Substitutions in a minibinder against a DUF4019 domain-containing protein

The target is a DUF4019 domain-containing protein from Parasphingorhabdus.

Target sequence: MTEGAEMAETAVERLHMDYNAERFDKIYDAATKEYKAATTREMNNRLFKTIRKRLGKVVDAKRTGWNVNATTNGTFVSLVYETEFEKGKGQESYQMKVYDGSAKMNGFNVNSPELMVELEE

Starting minibinder sequence: MKYNFSISVFVDPKDKKDILKSGPRLIIEFEIDGKEKAEALLYKKGKILFYALSNNEEIKKNIYKEYKKLKKQIKKIIKIFYGKDYEIEVIK

Here is the predicted structure of the unmutated complex.
């Protein structure tokens, strides 16, 4: 069954639209209760703002993997993307919690060579 | 020397027996030989837990050596991503 994965992909597409428009409050508002307990609106917005500054907008995103995990705390879909940003390429992963008719973001990870920093000794 | 960072918010979907903790995470890759990774987890009590992402003793040694050498600079980056100058507790 891929219906949950399709809903999760749709939610990520919406997240990318909000990210590009710097509507970070909307990303936070659309997330799960668990996500909101794990971080604050202020921290969520700061992290996405930092990513947005370093990488720019999402230009294209290709889902390269997905997985479904049914647990006692709900059904989760993990999605992996190879993402082209304005300033470079990166990898994204999202954990999405599946509900009847929707999916909500429950966690994310972003990695990119453009997040690389030279440290002076 | 260049250091790569991944940015995340993690929610532990498991029960309380899981040692992983929910919250913002900054994963730091040390460019020694591509295996040295550490995590700076913003723990809900308002401090950073810093630990190696490896069970290999030699890899851990390399990570903590680099951390000690570059602590000041790593703290600056953590402050940039997290917005505050949090206390860092190293977990070995």
């Amino acid at each position: 069954m891929t219906e949950g994965a399709e809903m999760a992909e749709t939610a990520v597409e919406r997240l990318h639209m909000d990210y590009n428009a710097e509507r970070f409050d909307k990303i936070y508002d659309a997330a799960t209760k668990e996500y909101k307990a794990a971080t604050t609106r202020e921290m969520n917005n700061r992290l996405f703002k930092t990513i947005r500054k370093r990488l720019g907008k999402v230009v294209d995103a290709k889902r390269t993997g997905w997985n479904v995990n049914a647990t006692t705390n709900g059904t989760f879909v993990s999605l992996v993307y190879e993402t082209e940003f304005e300033k470079g390429k990166g990898q994204e992963s999202y954990q999405m919690k599946v509900y009847d008719g929707s999916a909500k973001m429950n966690g994310f990870n972003v990695n990119s060579p453009e997040l690389m920093v030279e440290l002076e000794e | 020397m260049k250091y790569n960072f991944s940015i995340s918010v993690f929610v532990d979907p498991k029960d309380k027996k899981d040692i992983l903790k929910s919250g913002p995470r900054l994963i730091i890759e040390f460019e020694i030989d591509g295996k040295e990774k550490a995590e700076a987890l913003l723990y809900k009590k308002g401090k950073i837990l810093f630990y190696a992402l490896s069970n290999n003793e030699e890899i851990k040694k390399n990570i903590y050596k680099e951390y000690k050498k570059l602590k000041k600079q790593i703290k600056k980056i953590i402050k940039i991503f997290y917005g505050k100058d949090y206390e860092i507790e190293v977990i070995k």

Every structure and effect described here is a computed prediction, not a measurement.

The starting minibinder is the first parent, and the first design makes the substitution Phe5Tyr. Phe5, in the binder's first strand, rests against target Val117. The substitution is predicted to be strongly affinity-reducing. The variant cannot be placed reliably on the target, perhaps because the added hydroxyl is costly to bury beside a nonpolar side chain.

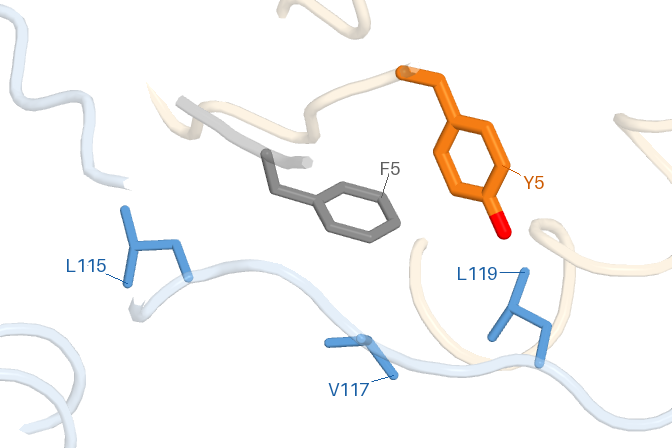
Phe5Tyr overlaid on the parent's pose, with the old side chain in gray, the new one in orange and target Leu115, Val117 and Leu119 in blue. Throughout, dashed lines are the polar contacts of just the one model drawn; the discussion ignores those that don't recur across predictions.

Next comes Phe10His + Ser22Asp + Phe81Tyr. The loop residues Phe10 and Ser22 only graze target Ala38. Phe81, in the binder's helix, touches target Thr50 and hydrogen-bonds through its backbone to target Arg46. The predicted grip on the target tightens, and this design becomes the parent. His10 and Asp22 remain peripheral, while Tyr81 keeps the old contacts, reaches target Leu115 and hydrogen-bonds to its backbone. Binder Val11 and Pro13 also pick up target Gln95. A hydroxyl finding a partner is a plausible explanation, but the three substitutions are not tested separately.

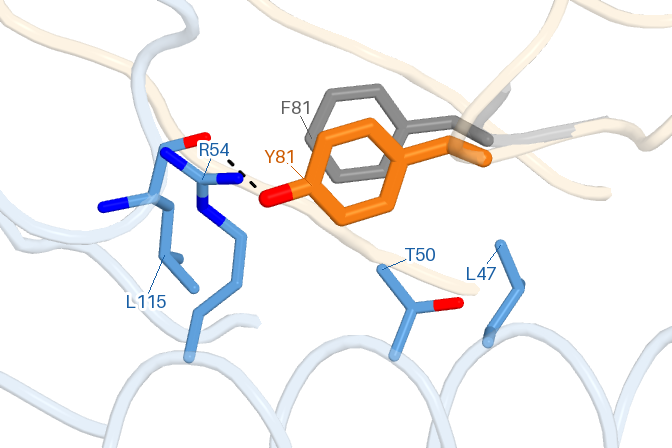
Phe81Tyr with target Leu47, Thr50, Arg54 and Leu115.

Tyr82His changes the neighboring helix residue, which lies against target Met43. Next to the parent, the variant is predicted to bind far worse. No dependable pose emerges. The smaller, more polar histidine ring probably covers methionine poorly.

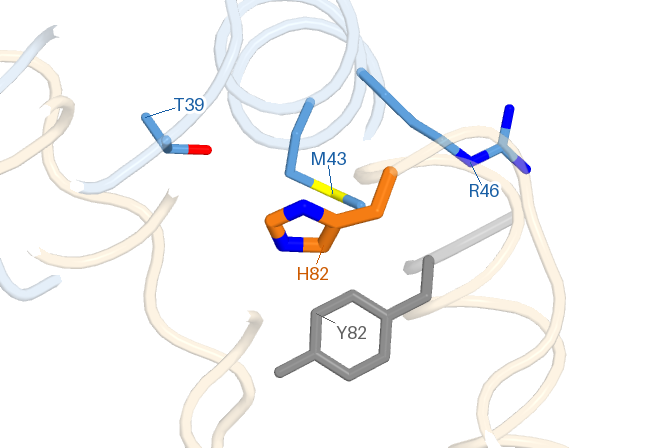
Tyr82His overlaid on the parent's pose, near target Thr39, Met43 and Arg46.

Tyr82Phe removes only the hydroxyl from that same ring beside target Met43. It yields a binder expected to grip more firmly than the parent, and it is carried forward. Phe82 touches both Met43 and Leu47 of the target. Taken with the histidine result, this suggests that the patch prefers a wholly nonpolar ring.

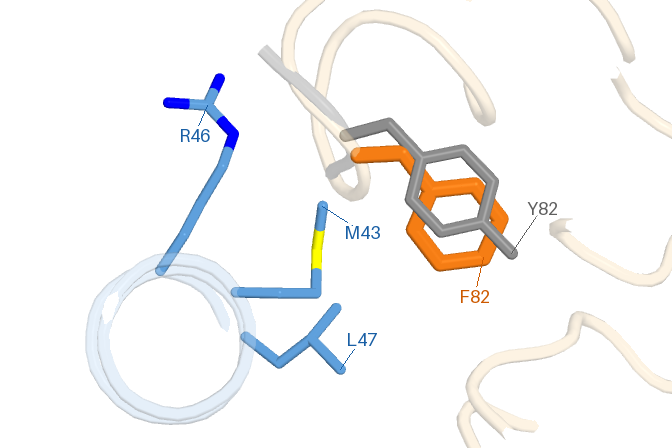
Tyr82Phe with target Met43, Arg46 and Leu47.

In Ser6Asn + Phe30Tyr + Lys37Tyr, only Ser6 starts with steady contacts: from the first strand, it hydrogen-bonds to target Asn109 and touches target Asn111. Phe30 is in a loop and Lys37 in the third strand. The prediction classes the set as strongly affinity-reducing. The pose becomes uncertain, and this design alone cannot show which substitution is responsible.

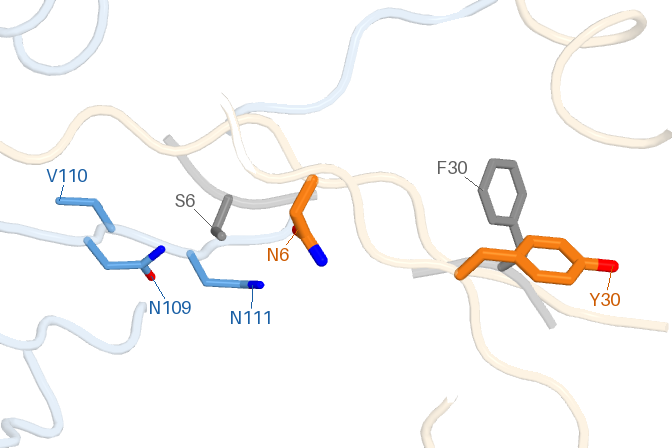
Ser6Asn and Phe30Tyr overlaid on the parent's pose, with target Asn109, Val110 and Asn111.

Ser6Pro + Lys44Tyr + Phe82Tyr alters the serine bonded to target Asn109, a loop lysine bonded to the backbone of target Ala37, and the ring on target Met43 and Leu47. The modelled grip loosens sharply. Both hydrogen bonds vanish, as does the one from binder Tyr81 to target Arg46. Tyr44 meets target Met43 instead, and Tyr82 keeps the ring's contacts. Proline suits strands poorly and the reversion undoes an earlier gain, so several causes are plausible.

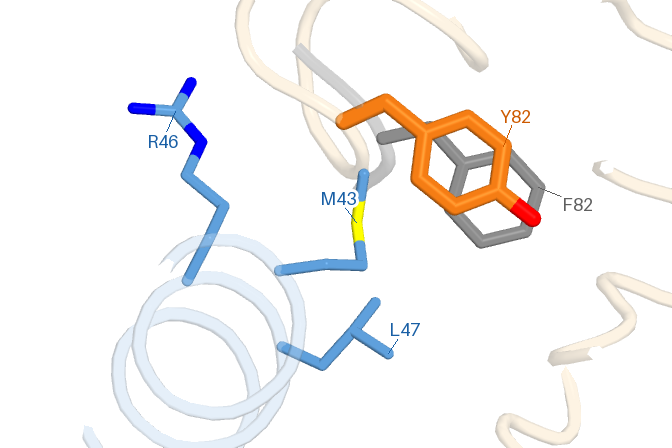
Phe82Tyr with target Met43, Arg46 and Leu47.

The next design is Tyr3Phe + Val9Ile + Asp15Leu. The loop residues Tyr3 and Asp15 just brush target Met116 and Asn73, respectively. Val9, in the first strand, nestles among target Tyr35, Thr39 and Phe108, pairing its backbone with that of Phe108. Predicted binding is much worse than the parent's. Yet Phe3 gains target Leu119, Ile9 adds target Leu47, and Leu15 stays marginal. The contacts do not explain the loss, and having more of them evidently need not mean a better fit.

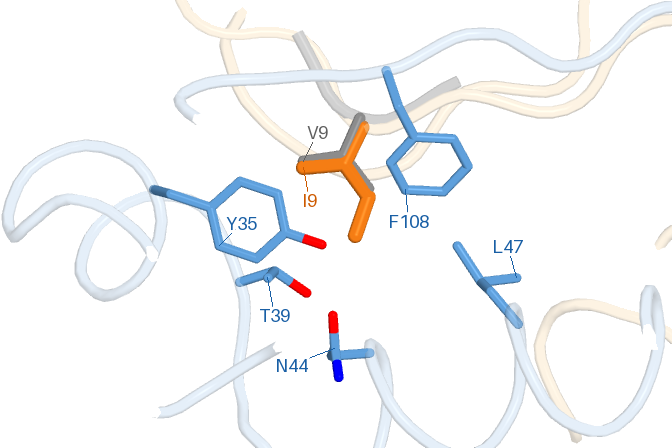
Val9Ile with target Tyr35, Thr39, Asn44, Leu47 and Phe108.

Ser6Asn alone replaces the serine beside target Asn109 and Asn111. It yields a binder predicted to grip far less firmly. Asn6 touches both asparagines but loses the hydrogen bond to Asn109. Polarity is apparently not enough, and the short reach of serine may be what positions its hydroxyl for that bond.

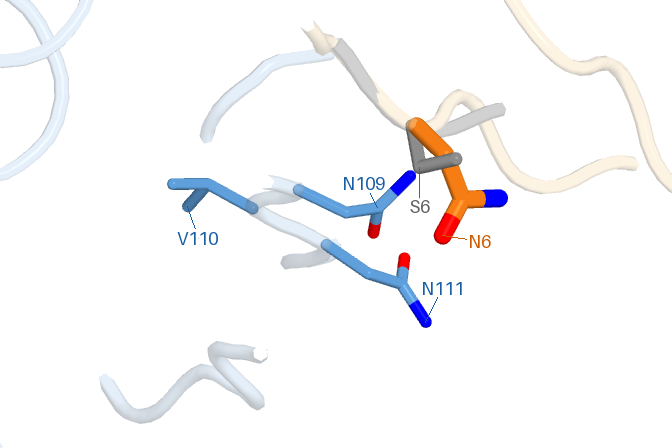
Ser6Asn with target Asn109, Val110 and Asn111.

Ile27Glu + Gln73Gly + Gly83Thr spans three parts of the binder. Ile27 in the second strand grazes target Asn109, Gln73 in the helix leans on target Leu119, and Gly83 in a loop skims target Arg46. The computed effect is strongly affinity-reducing. With no trustworthy pose, the cause is open. Charging a hydrophobic strand position, putting glycine in a helix or stiffening a loop could each disturb the fold.

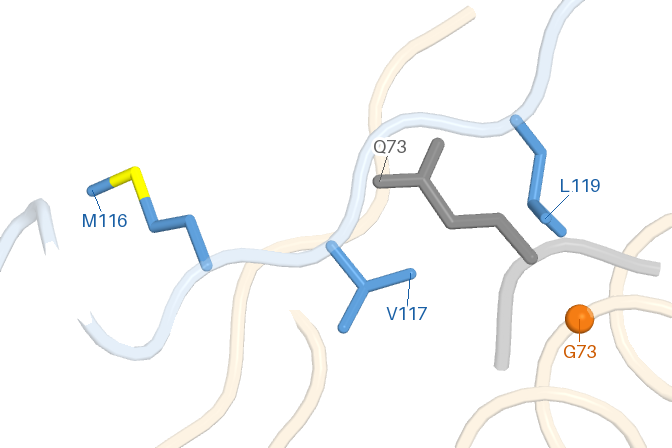
Gln73Gly with target Met116, Val117 and Leu119.

Phe5His + Pro13Ser + Ile80Leu changes three interface residues. In this parent, Phe5 lies on target Leu115 and Met116. Pro13, in a loop, touches target Phe76 and Gln95, and its backbone hydrogen-bonds to target Asn73. The backbone of helix residue Ile80 bonds to target Arg46. The predicted grip loosens greatly. The binder shifts, His5 only skims target Val117 and Ser13 makes no lasting contact, although Leu80 keeps its bond and adds target Thr50. Losing nonpolar contact at both ends of the first strand may be the cause.

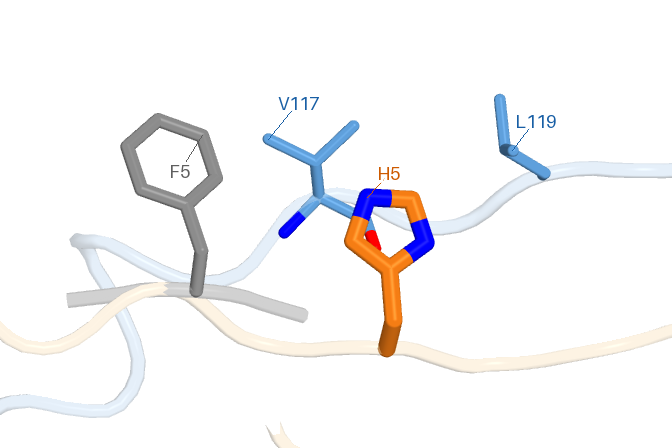
Phe5His with target Val117 and Leu119, the parent overlaid on the new pose.

Ser8Asp alters a first-strand serine that hydrogen-bonds to the backbone of target Phe108 and touches target Asn109. The variant is predicted to bind about as well as the parent, which is retained. Asp8 bonds to Asn109 instead, while binder Val9 loses target Thr39. One hydrogen bond seems to stand in for the other.

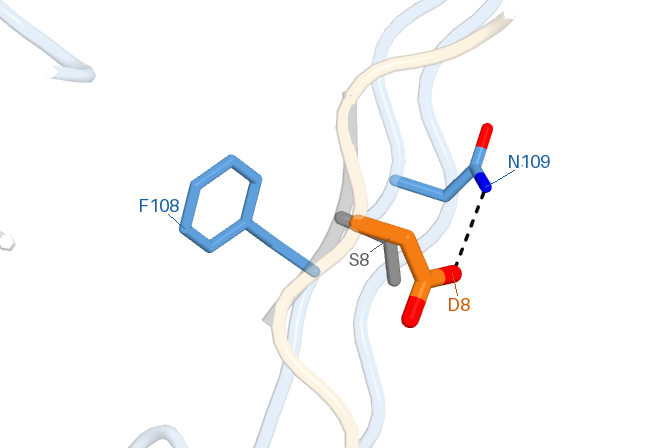
Ser8Asp with target Phe108 and Asn109.

In Asp22Val + Lys44Phe + Lys79Tyr, Asp22 starts at the fringe of target Ala38, Lys44 bonds to the backbone of target Ala37, and the backbone of helix residue Lys79 bonds to target Arg46. The resulting binder is expected to grip much less firmly. Val22 and Tyr79 behave like their predecessors, but Phe44 has no steady contact. Its lost hydrogen bond is a likely contributor, though the substitution is not isolated.

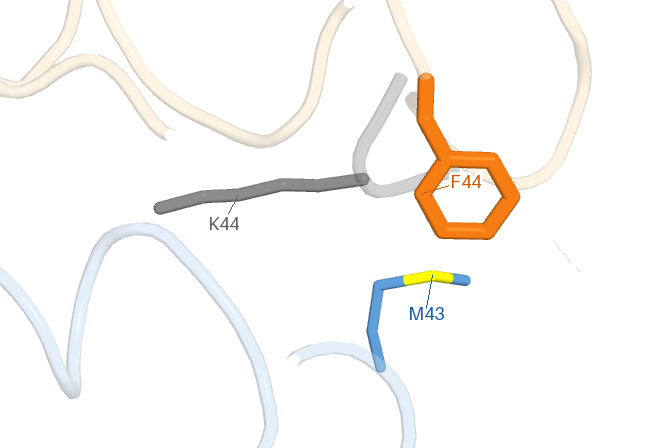
Lys44Phe with target Met43, the parent overlaid on the new pose.

Lys16Arg + Ile27Leu + Tyr86Phe makes three conservative changes. Lys16, in a loop, has no regular target partner, Ile27 grazes target Asn109, and Tyr86, in another loop, brushes target Met43. The set is predicted to be strongly affinity-reducing. None of the new residues holds a contact, while binder Tyr3 gains target Leu119 and binder Asn4 bonds to target Asn111. These changes do not account for so large a drop.

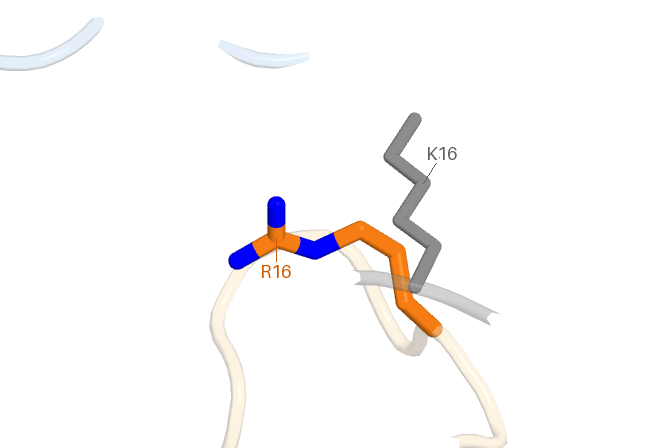
Lys16Arg, with the parent overlaid on the new pose and no target residue close enough to draw.

Phe30Tyr by itself adds a hydroxyl to a loop residue that makes no steady target contact. The computed grip loosens sharply. The variant has no reliable pose, which may reflect an effect on the binder's own fold. Both this substitution and Ser6Asn thus suffice for a large predicted loss without the rest of their earlier combination.

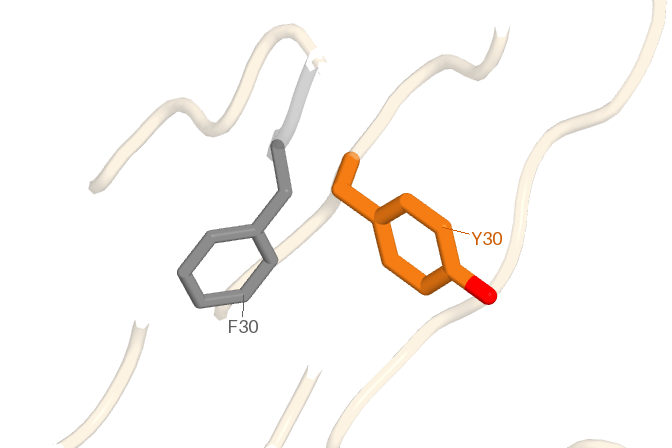
Phe30Tyr overlaid on the parent's pose, with no target residue close enough to draw.

Val9Ile + Val11Leu + Lys44Tyr enlarges the valine among target Tyr35, Thr39 and Phe108 and replaces the lysine bonded to target Ala37. It also enlarges Val11, a loop residue that touches target Glu34 and Asn106 and bonds through its backbone to target Gln95. Next to the parent, modelled binding is far worse. Ile9 again reaches target Leu47, and Leu11 trades Glu34 for target Tyr35 and Ala38. Tyr44 gives up the hydrogen bond and meets target Met43, and the backbones of binder Ile80 and Tyr81 lose target Arg46. The extra bulk may unsettle the helix's seating.

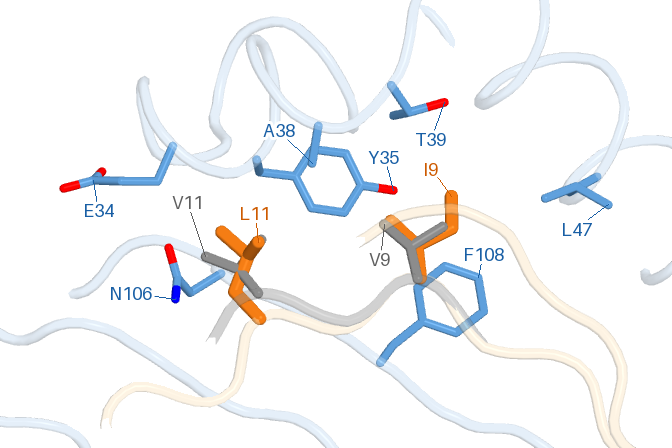
Val9Ile and Val11Leu with target Glu34, Tyr35, Ala38, Thr39, Leu47, Asn106 and Phe108.

Ile7Glu changes a first-strand residue that rests on target Ile51 and pairs its backbone with target Val110. It yields a binder predicted to grip far less firmly. No convincing pose remains, probably because a carboxylate is expensive to bury against a hydrophobic surface.

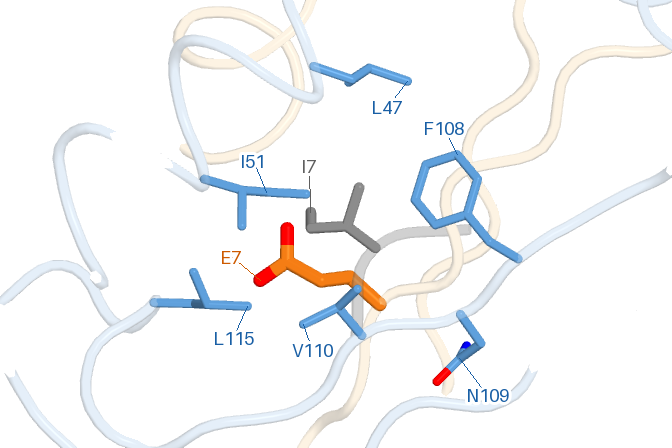
Ile7Glu overlaid on the parent's pose, with target Leu47, Ile51, Phe108, Asn109, Val110 and Leu115.

Asn4Asp + Val9Tyr + Ile27Met involves two strand residues that graze target Met116 and Asn109, respectively, along with Val9 among target Tyr35, Thr39 and Phe108. The predicted effect is strongly affinity-reducing. Asp4 stays marginal and Met27 loses touch. Tyr9 keeps the backbone pairing, but its side chain retains only Tyr35, and binder Ile7, Val11 and Pro24 also lose contacts. The ring may be too large for the space valine fills.

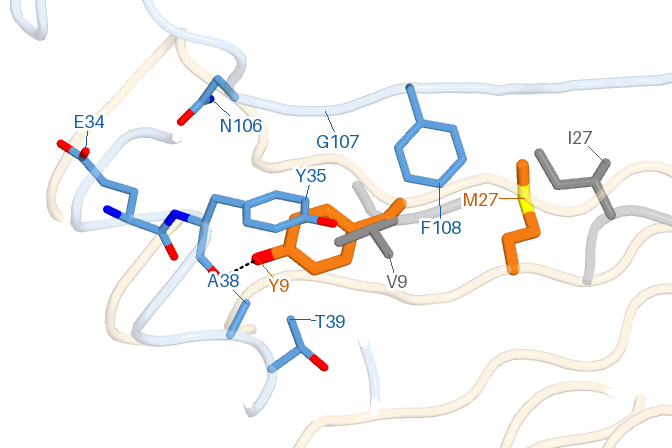
Val9Tyr and Ile27Met with target Glu34, Tyr35, Ala38, Thr39, Asn106, Gly107 and Phe108.

Ser6Ile puts a branched, nonpolar side chain in place of the serine bonded to target Asn109. The predicted grip loosens greatly. Ile6 touches target Asn109 and Asn111 but makes no hydrogen bond. Asparagine and proline also lose that bond, which supports the inference that it matters.

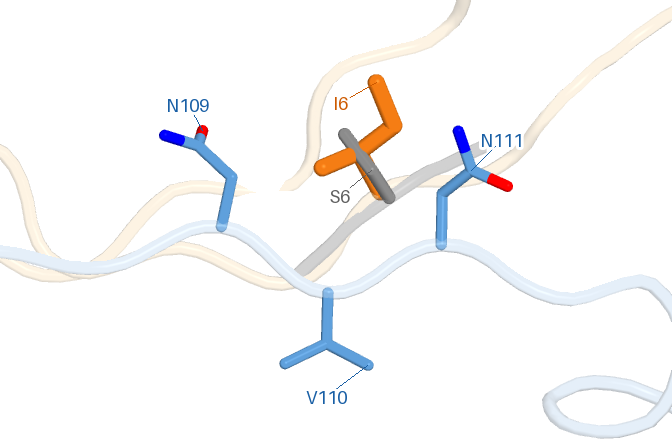
Ser6Ile with target Asn109, Val110 and Asn111.

Lys79Arg keeps the positive charge on a helix residue whose backbone bonds to target Arg46. Next to the parent, the variant is predicted to bind worse. The bond persists and binder Tyr3 gains target Leu119, so the contacts offer no clear reason.

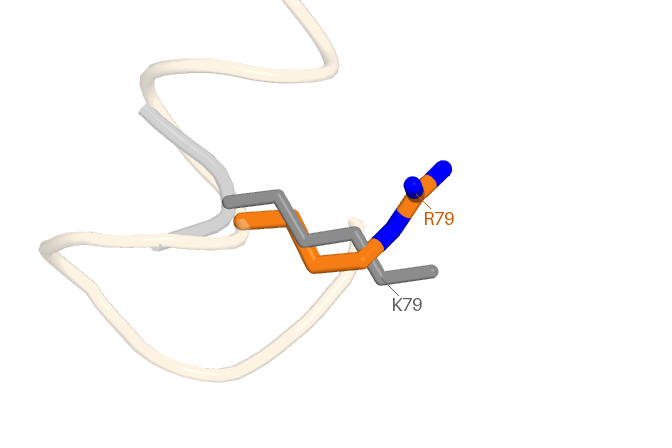
Lys79Arg, with no target residue close enough to draw.

The best design overall carries Phe10His + Ser22Asp + Phe81Tyr + Tyr82Phe. Its interface is modelled with confidence, and it is predicted to bind far better than the starting minibinder.

Final sequence: MKYNFSISVHVDPKDKKDILKDGPRLIIEFEIDGKEKAEALLYKKGKILFYALSNNEEIKKNIYKEYKKLKKQIKKIIKIYFGKDYEIEVIK

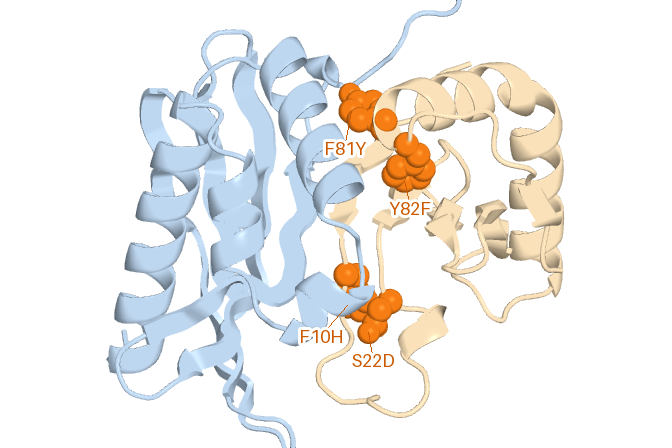
The final complex, with the target in pale blue, the binder in pale orange and the side chains that differ from the start as orange spheres.

The predictions favor a binder whose first strand pairs with the target backbone at Phe108 and Val110. Along that strand, they favor phenylalanine at position 5 beside target Leu115 and Met116, serine at 6 to bond with target Asn109, and hydrophobic isoleucine at 7 against target Ile51. Position 8 accepts serine or aspartate. Compact valines at 9 and 11, Pro13 against target Phe76 and Lys44 bonded to target Ala37 also appear worth keeping, although that evidence comes only from combined substitutions.

On the binder's helix, the favored arrangement has the backbone of residues 79 to 81 bonded to target Arg46, Tyr81 reaching the backbone of target Leu115, and Phe82 covering target Met43 and Leu47. A ring hydroxyl seems welcome where it finds a partner, as at 81, and unwelcome at 5 and 82. The predictions argue against charge at 7, replacing the serine at 6 and, less certainly, extra bulk at 9. They also caution against assuming that a conservative change away from the interface, such as Phe30Tyr, comes free.